Editing a minibinder against an SseB family protein

The surface this binder covered on an SseB family protein brought together two separate stretches of the target chain: a helix with exposed hydrophobic side chains, and a strand running into another helix. Charged residues bordered the patch. The binder was a helical protein of 90 residues.

Target sequence: MSETDARDGDQVTARLDRLNEACRAAPQEIEPQIALWSAICSLDEWVFVNRGTAEQPRPYALAAEAGHLVCIYSTPERARAGAIANGLVAEGEAVPMFSTPLPSALDWVLGLAGAGVSGATVDYPQLGAWTPLPNLARFRQT

Starting binder: SMEEAYEGIKKILVENAKRLSKRQVERIEELLDEFDENEDELFELLLWIMFKFFPELSKFYPVFEKKTKEAKEMLKRLMKALVKKWKKLQ

All structures and outcomes here were computed by a model, not measured, and real binding may differ.

In the starting design, the binder's W48 lay against target I30, Q33, I34, W37, N135, R138 and F139. Binder L45 and I49 rested on target I30, while F51, S58 and Y61 gathered around the target's P134. A script chose the edits, all in the binder, and each candidate was compared with the baseline, the best design up to that point.

L47N+F51V was predicted to weaken binding greatly. L47 had only grazed target N135, while F51 had covered target P134, and the model could not place the edited binder reliably. Losing an aromatic ring against proline may have mattered, as may asparagine's poor fit in helices.

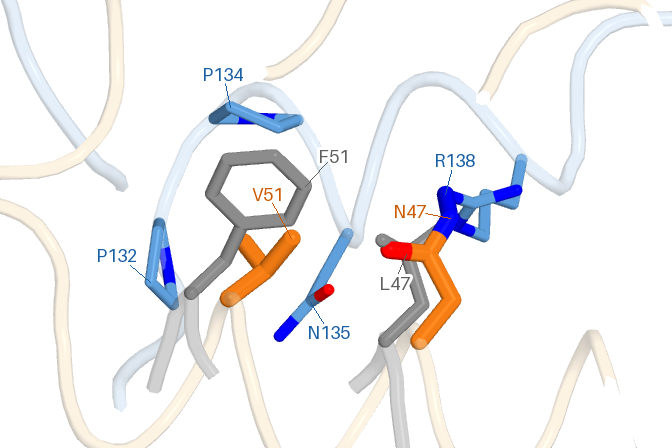
F51V and L47N beside target P132, P134, N135 and R138, with old side chains gray, new ones orange and target residues blue. These views use one predicted model apiece and draw its polar contacts as dashes; the text goes by what most predictions agree on, which may be fewer bonds.

With E44R+K52L, predicted affinity fell steeply. E44 had formed a salt bridge with target R138, and arginine put like charges side by side instead. Leucine kept K52's contact with target W130 but could not hydrogen-bond to its backbone. Either loss could have contributed.

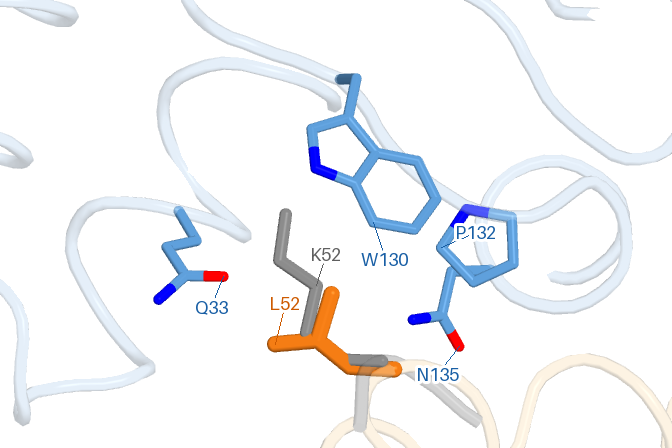
K52L with target Q33, W130, P132 and N135.

The candidate E44D+P55Y was much less likely to bind, by the model, and yielded no dependable complex. Aspartate shortened the side chain that had reached target R138, and tyrosine added bulk where proline had just brushed target W130 and P132.

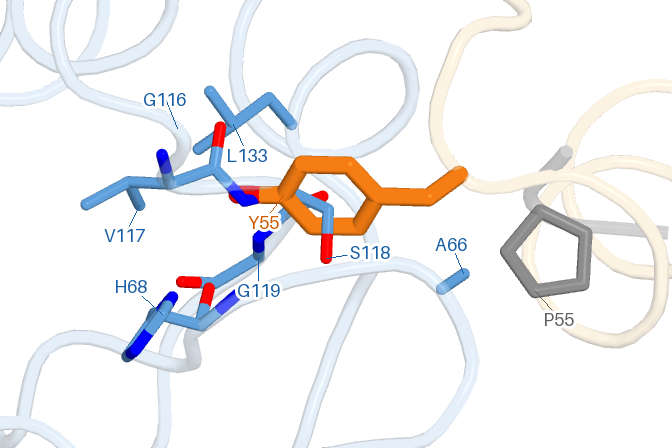
P55Y laid onto the earlier design's pose, near target A66, H68, S118 and L133.

F51Y+Y61R was expected to hurt badly. Both positions still touched target P134, and binder R23 gained a hydrogen bond to target Q28. However, R61 brought a positive charge close to target R140. Repulsion was a plausible cause, though the new hydroxyl at binder position 51 could have shared the blame.

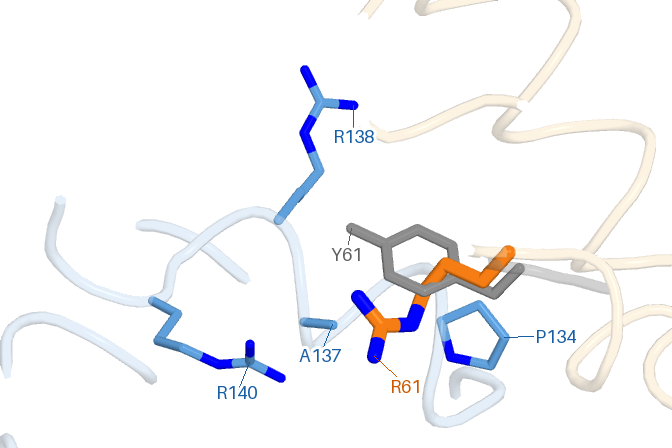
Y61R with target P134, A137, R138 and R140.

R27N+W48Y was predicted to be damaging. Asparagine gave up R27's salt bridge with target E31. Tyrosine, smaller than tryptophan, no longer reached target W37 or F139 and lost the hydrogen bond to Q33, suggesting a less completely filled pocket. The binder's E44 salt bridge and K52 hydrogen bond also disappeared.

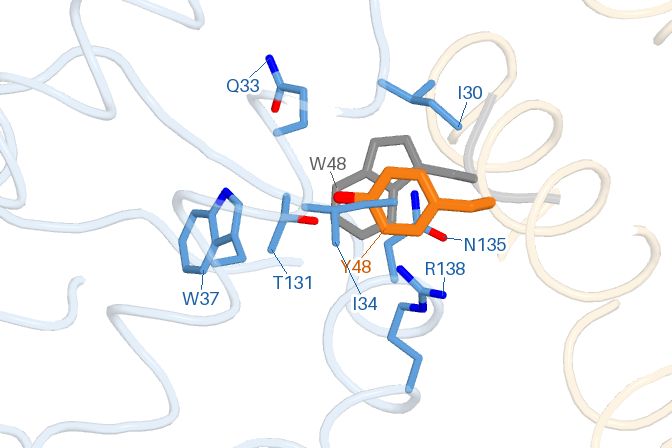
W48Y among target I30, Q33, I34, W37, N135 and R138.

K52Q+E56Q was predicted to strengthen binding. Q52 kept the hydrogen bond to the backbone of target W130 and added others to T131 and N135, although binder E44 lost its salt bridge. Position 56 made no lasting target contact before or after. An amide that both donates and accepts hydrogen bonds probably suited the polar groups around binder position 52. Both edits entered the baseline.

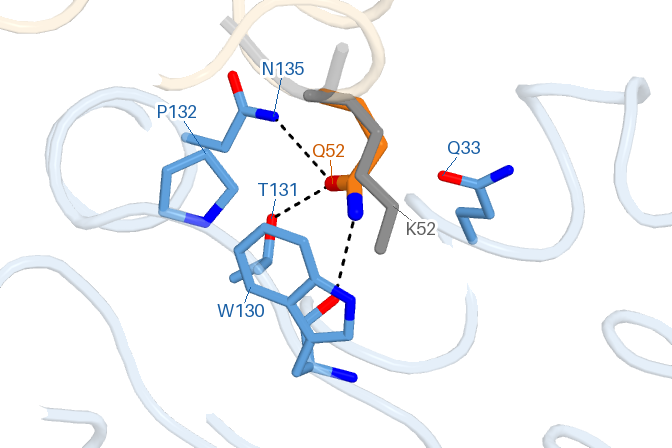
K52Q with target Q33, W130, T131, P132 and N135.

Predicted affinity fell with L45H+L47V. Histidine pressed against target I30, E31 and I34, which leucine had only skimmed in this baseline, and binder E44 regained its salt bridge. Position 47 stayed at the fringe of target N135. The added contacts did not explain the decline.

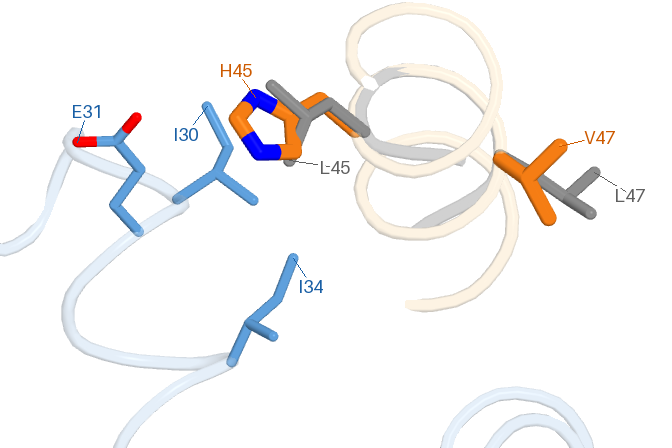
L45H and L47V with target I30, E31 and I34.

F51Q+S58G was predicted to be highly damaging. Glutamine still met target P134, but offered a polar group in place of a flat hydrophobic ring, and glycine gave up most of serine's contact with the same proline. Glycine may also have loosened the binder's fourth helix.

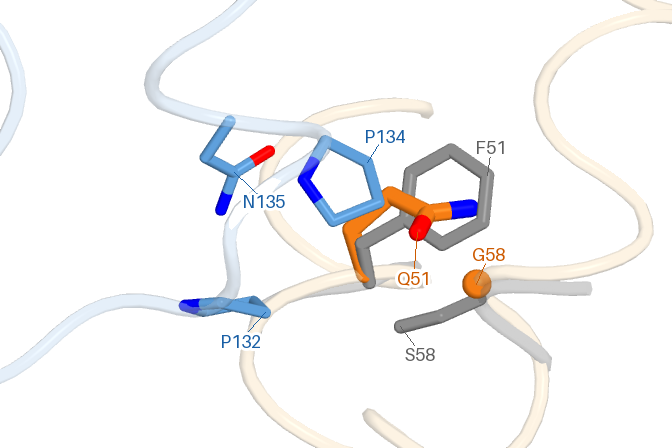
F51Q and S58G with target P132, P134 and N135.

By the model, Q52N+P55L was far less likely to bind, and its position on the target was uncertain. Asparagine carries glutamine's amide on a shorter arm, perhaps too short to reach target W130, T131 and N135 together. The other edit replaced a proline that had been resting on target W130.

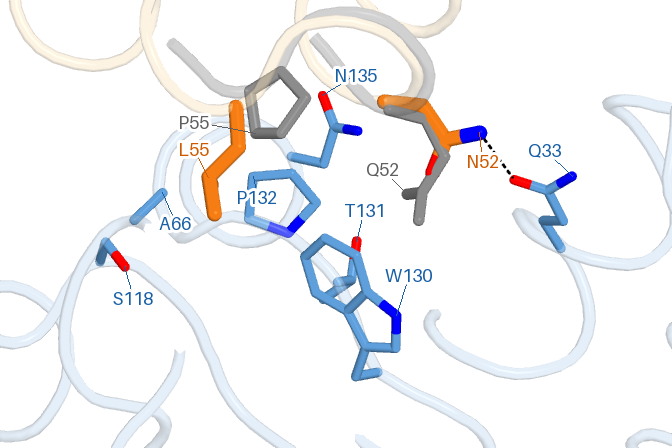
Q52N and P55L with target A66, W130, T131, P132 and N135.

L45I+Q52E was expected to hurt severely, and again no reliable arrangement emerged. L45 had made only glancing contact with the target. Glutamate resembles glutamine in shape, but its charged side chain cannot donate hydrogen bonds, which may have broken up the network around target W130 and N135.

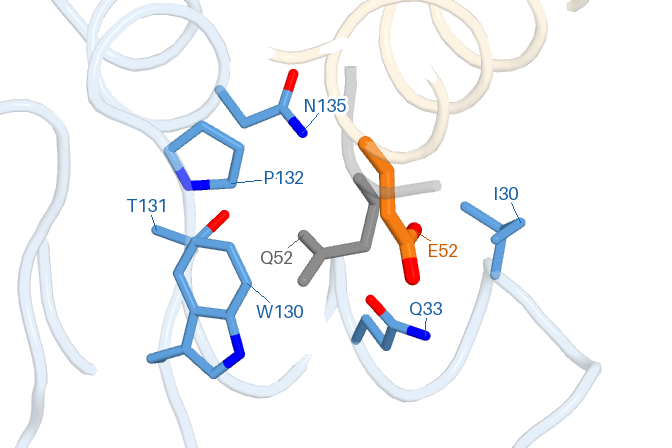
Q52E with target Q33, W130, T131 and N135.

With Q24L+F53Y, predicted affinity rose. Leucine settled against target Q28, which glutamine had scarcely reached. F53 had only brushed target I30, whereas tyrosine hydrogen-bonded to target Q33 and the backbone of P27. Both closer packing and the added hydroxyl could have helped, and the pair was carried forward in the new baseline.

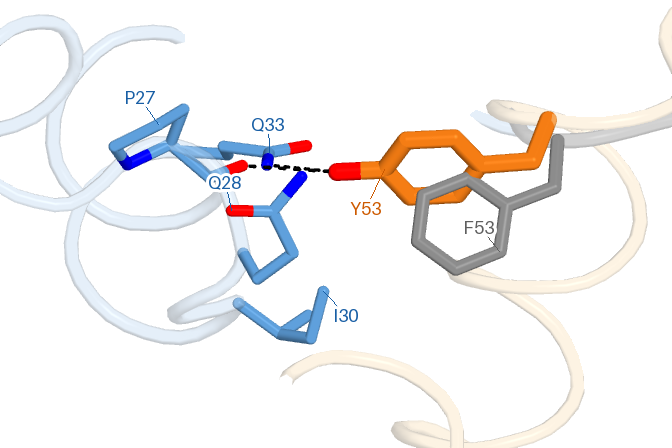
F53Y with target P27, Q28, I30 and Q33.

I49L+S58P was predicted to weaken binding sharply. Position 49 still lay on target I30 and position 58 on target P134, although binder P55 came away from target P132. Such small contact changes explained little, but proline may have strained the binder's fourth helix.

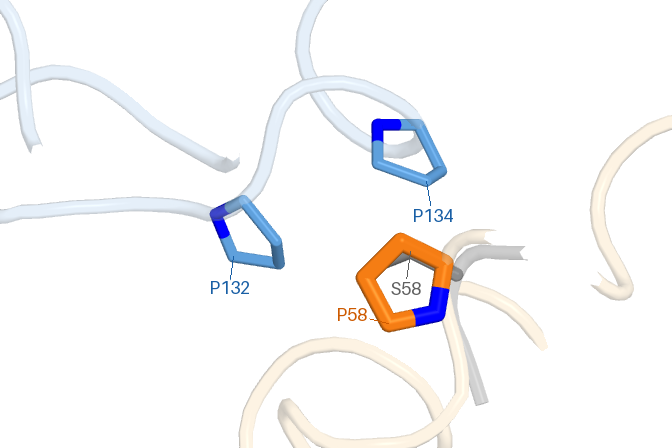
S58P with target P132 and P134.

For E44D+F51D, predicted affinity dropped a long way, and the model found no convincing complex. E44 had hardly touched target R138 in this baseline. Swapping the ring on target P134 for a small charged group therefore seemed the likelier cause, though neither edit was tested alone.

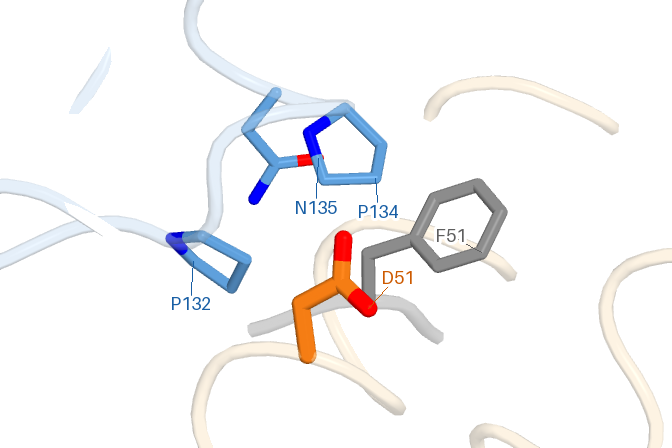
F51D with target P132, P134 and N135.

Q56E+K76R was predicted to be tolerated, with little change either way. Neither position held a consistent target contact before or after, though binder L24 slipped off target Q28. Since this candidate undid E56Q, it pointed to K52Q as the source of that pair's earlier gain. The baseline was kept.

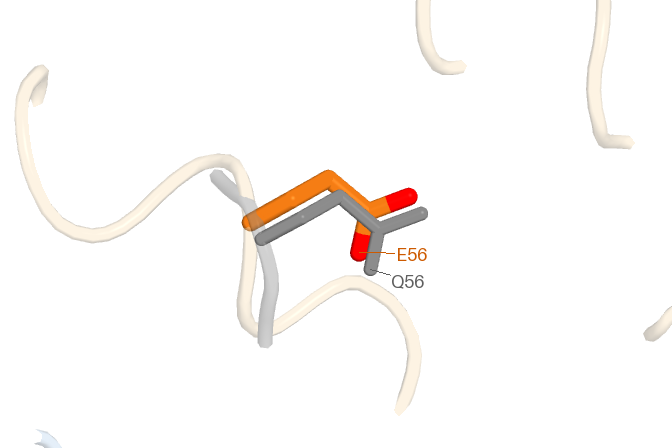
Q56E, with no target residue close enough to draw.

S21Y+Y61L was expected neither to help nor to hurt. Tyrosine exchanged serine's hydrogen bond to target Q28 for packing, while leucine kept contact with target P134 but not A137. Elsewhere, binder Y53 lost its hydrogen bonds and binder R19 gained a salt bridge with the target's E65. Gains and losses may have balanced, and the edits were not adopted.

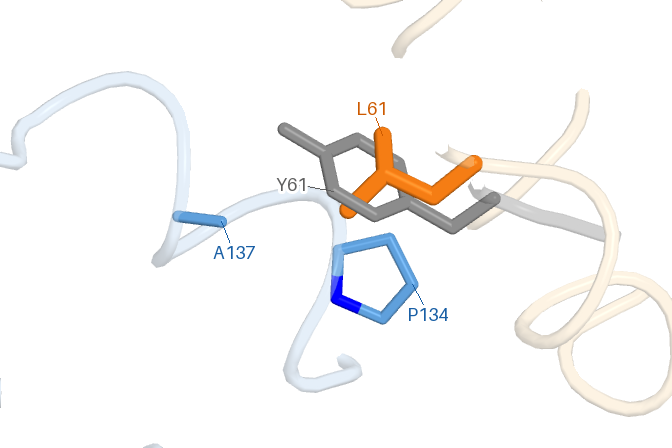
Y61L with target P134 and A137.

F51I+Q52R was predicted to be very damaging. Isoleucine touched target P132 and N135 as well as P134, but arginine merely lay against target W130, without glutamine's hydrogen bonds. Binder L24 and Y61 also lost packing. Isoleucine's wider contact evidently did not make up for what was lost.

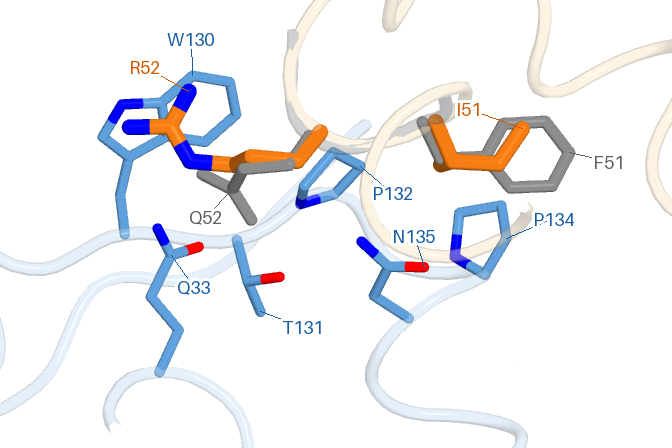
Q52R and F51I with target W130, T131, P132, P134 and N135.

R23K+Q52K left the design less likely to bind, by the model. Position 23 rested on target Q28 with either side chain. K52 retained the hydrogen bond to the backbone of target W130 but lost those to T131 and N135, consistent with a preference for glutamine there. The baseline stood.

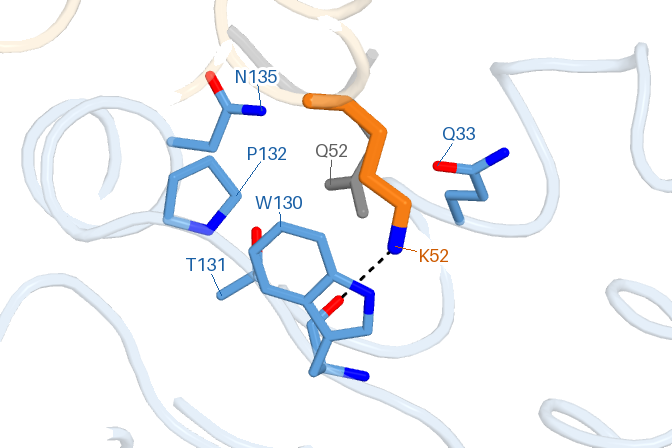
Q52K with target Q33, W130, T131, P132 and N135.

The best design overall carried Q24L+K52Q+F53Y+E56Q. It was predicted to bind more strongly than the start, and the model was confident of its interface.

Final binder: SMEEAYEGIKKILVENAKRLSKRLVERIEELLDEFDENEDELFELLLWIMFQYFPQLSKFYPVFEKKTKEAKEMLKRLMKALVKKWKKLQ

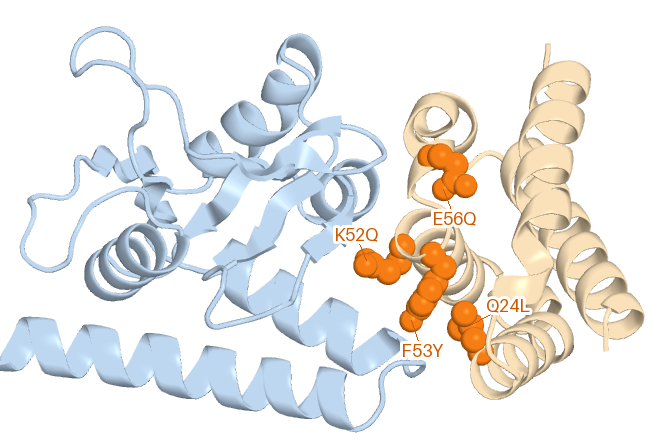
The whole final complex, with the target pale blue, the binder pale orange and side chains that differ from the start as orange spheres.

The predictions favored a hydrophobic center with well-placed hydrogen bonds around it. Tryptophan at binder position 48 spanned both stretches of the target, with I49 beside it on target I30. Phenylalanine at 51 covered target P134, supported by binder S58 and Y61, although leucine at 61 was tolerated in one pair. Glutamine was the preferred residue at binder position 52, linking target W130, T131 and N135. Leucine at 24 and tyrosine at 53 together extended the binder's hold over target P27, Q28 and Q33. At the rim, binder R27 and E65 paired with target E31 and R140, respectively.

The model disfavored candidates that put positive charge beside target R138 or R140, shrank binder W48, or placed glycine or proline at binder position 58. Every candidate that replaced the binder's F51 or P55 was also predicted to bind much more weakly. Because edits came in pairs, these warnings were best supported where different candidates agreed, above all in keeping phenylalanine at 51 and glutamine at 52.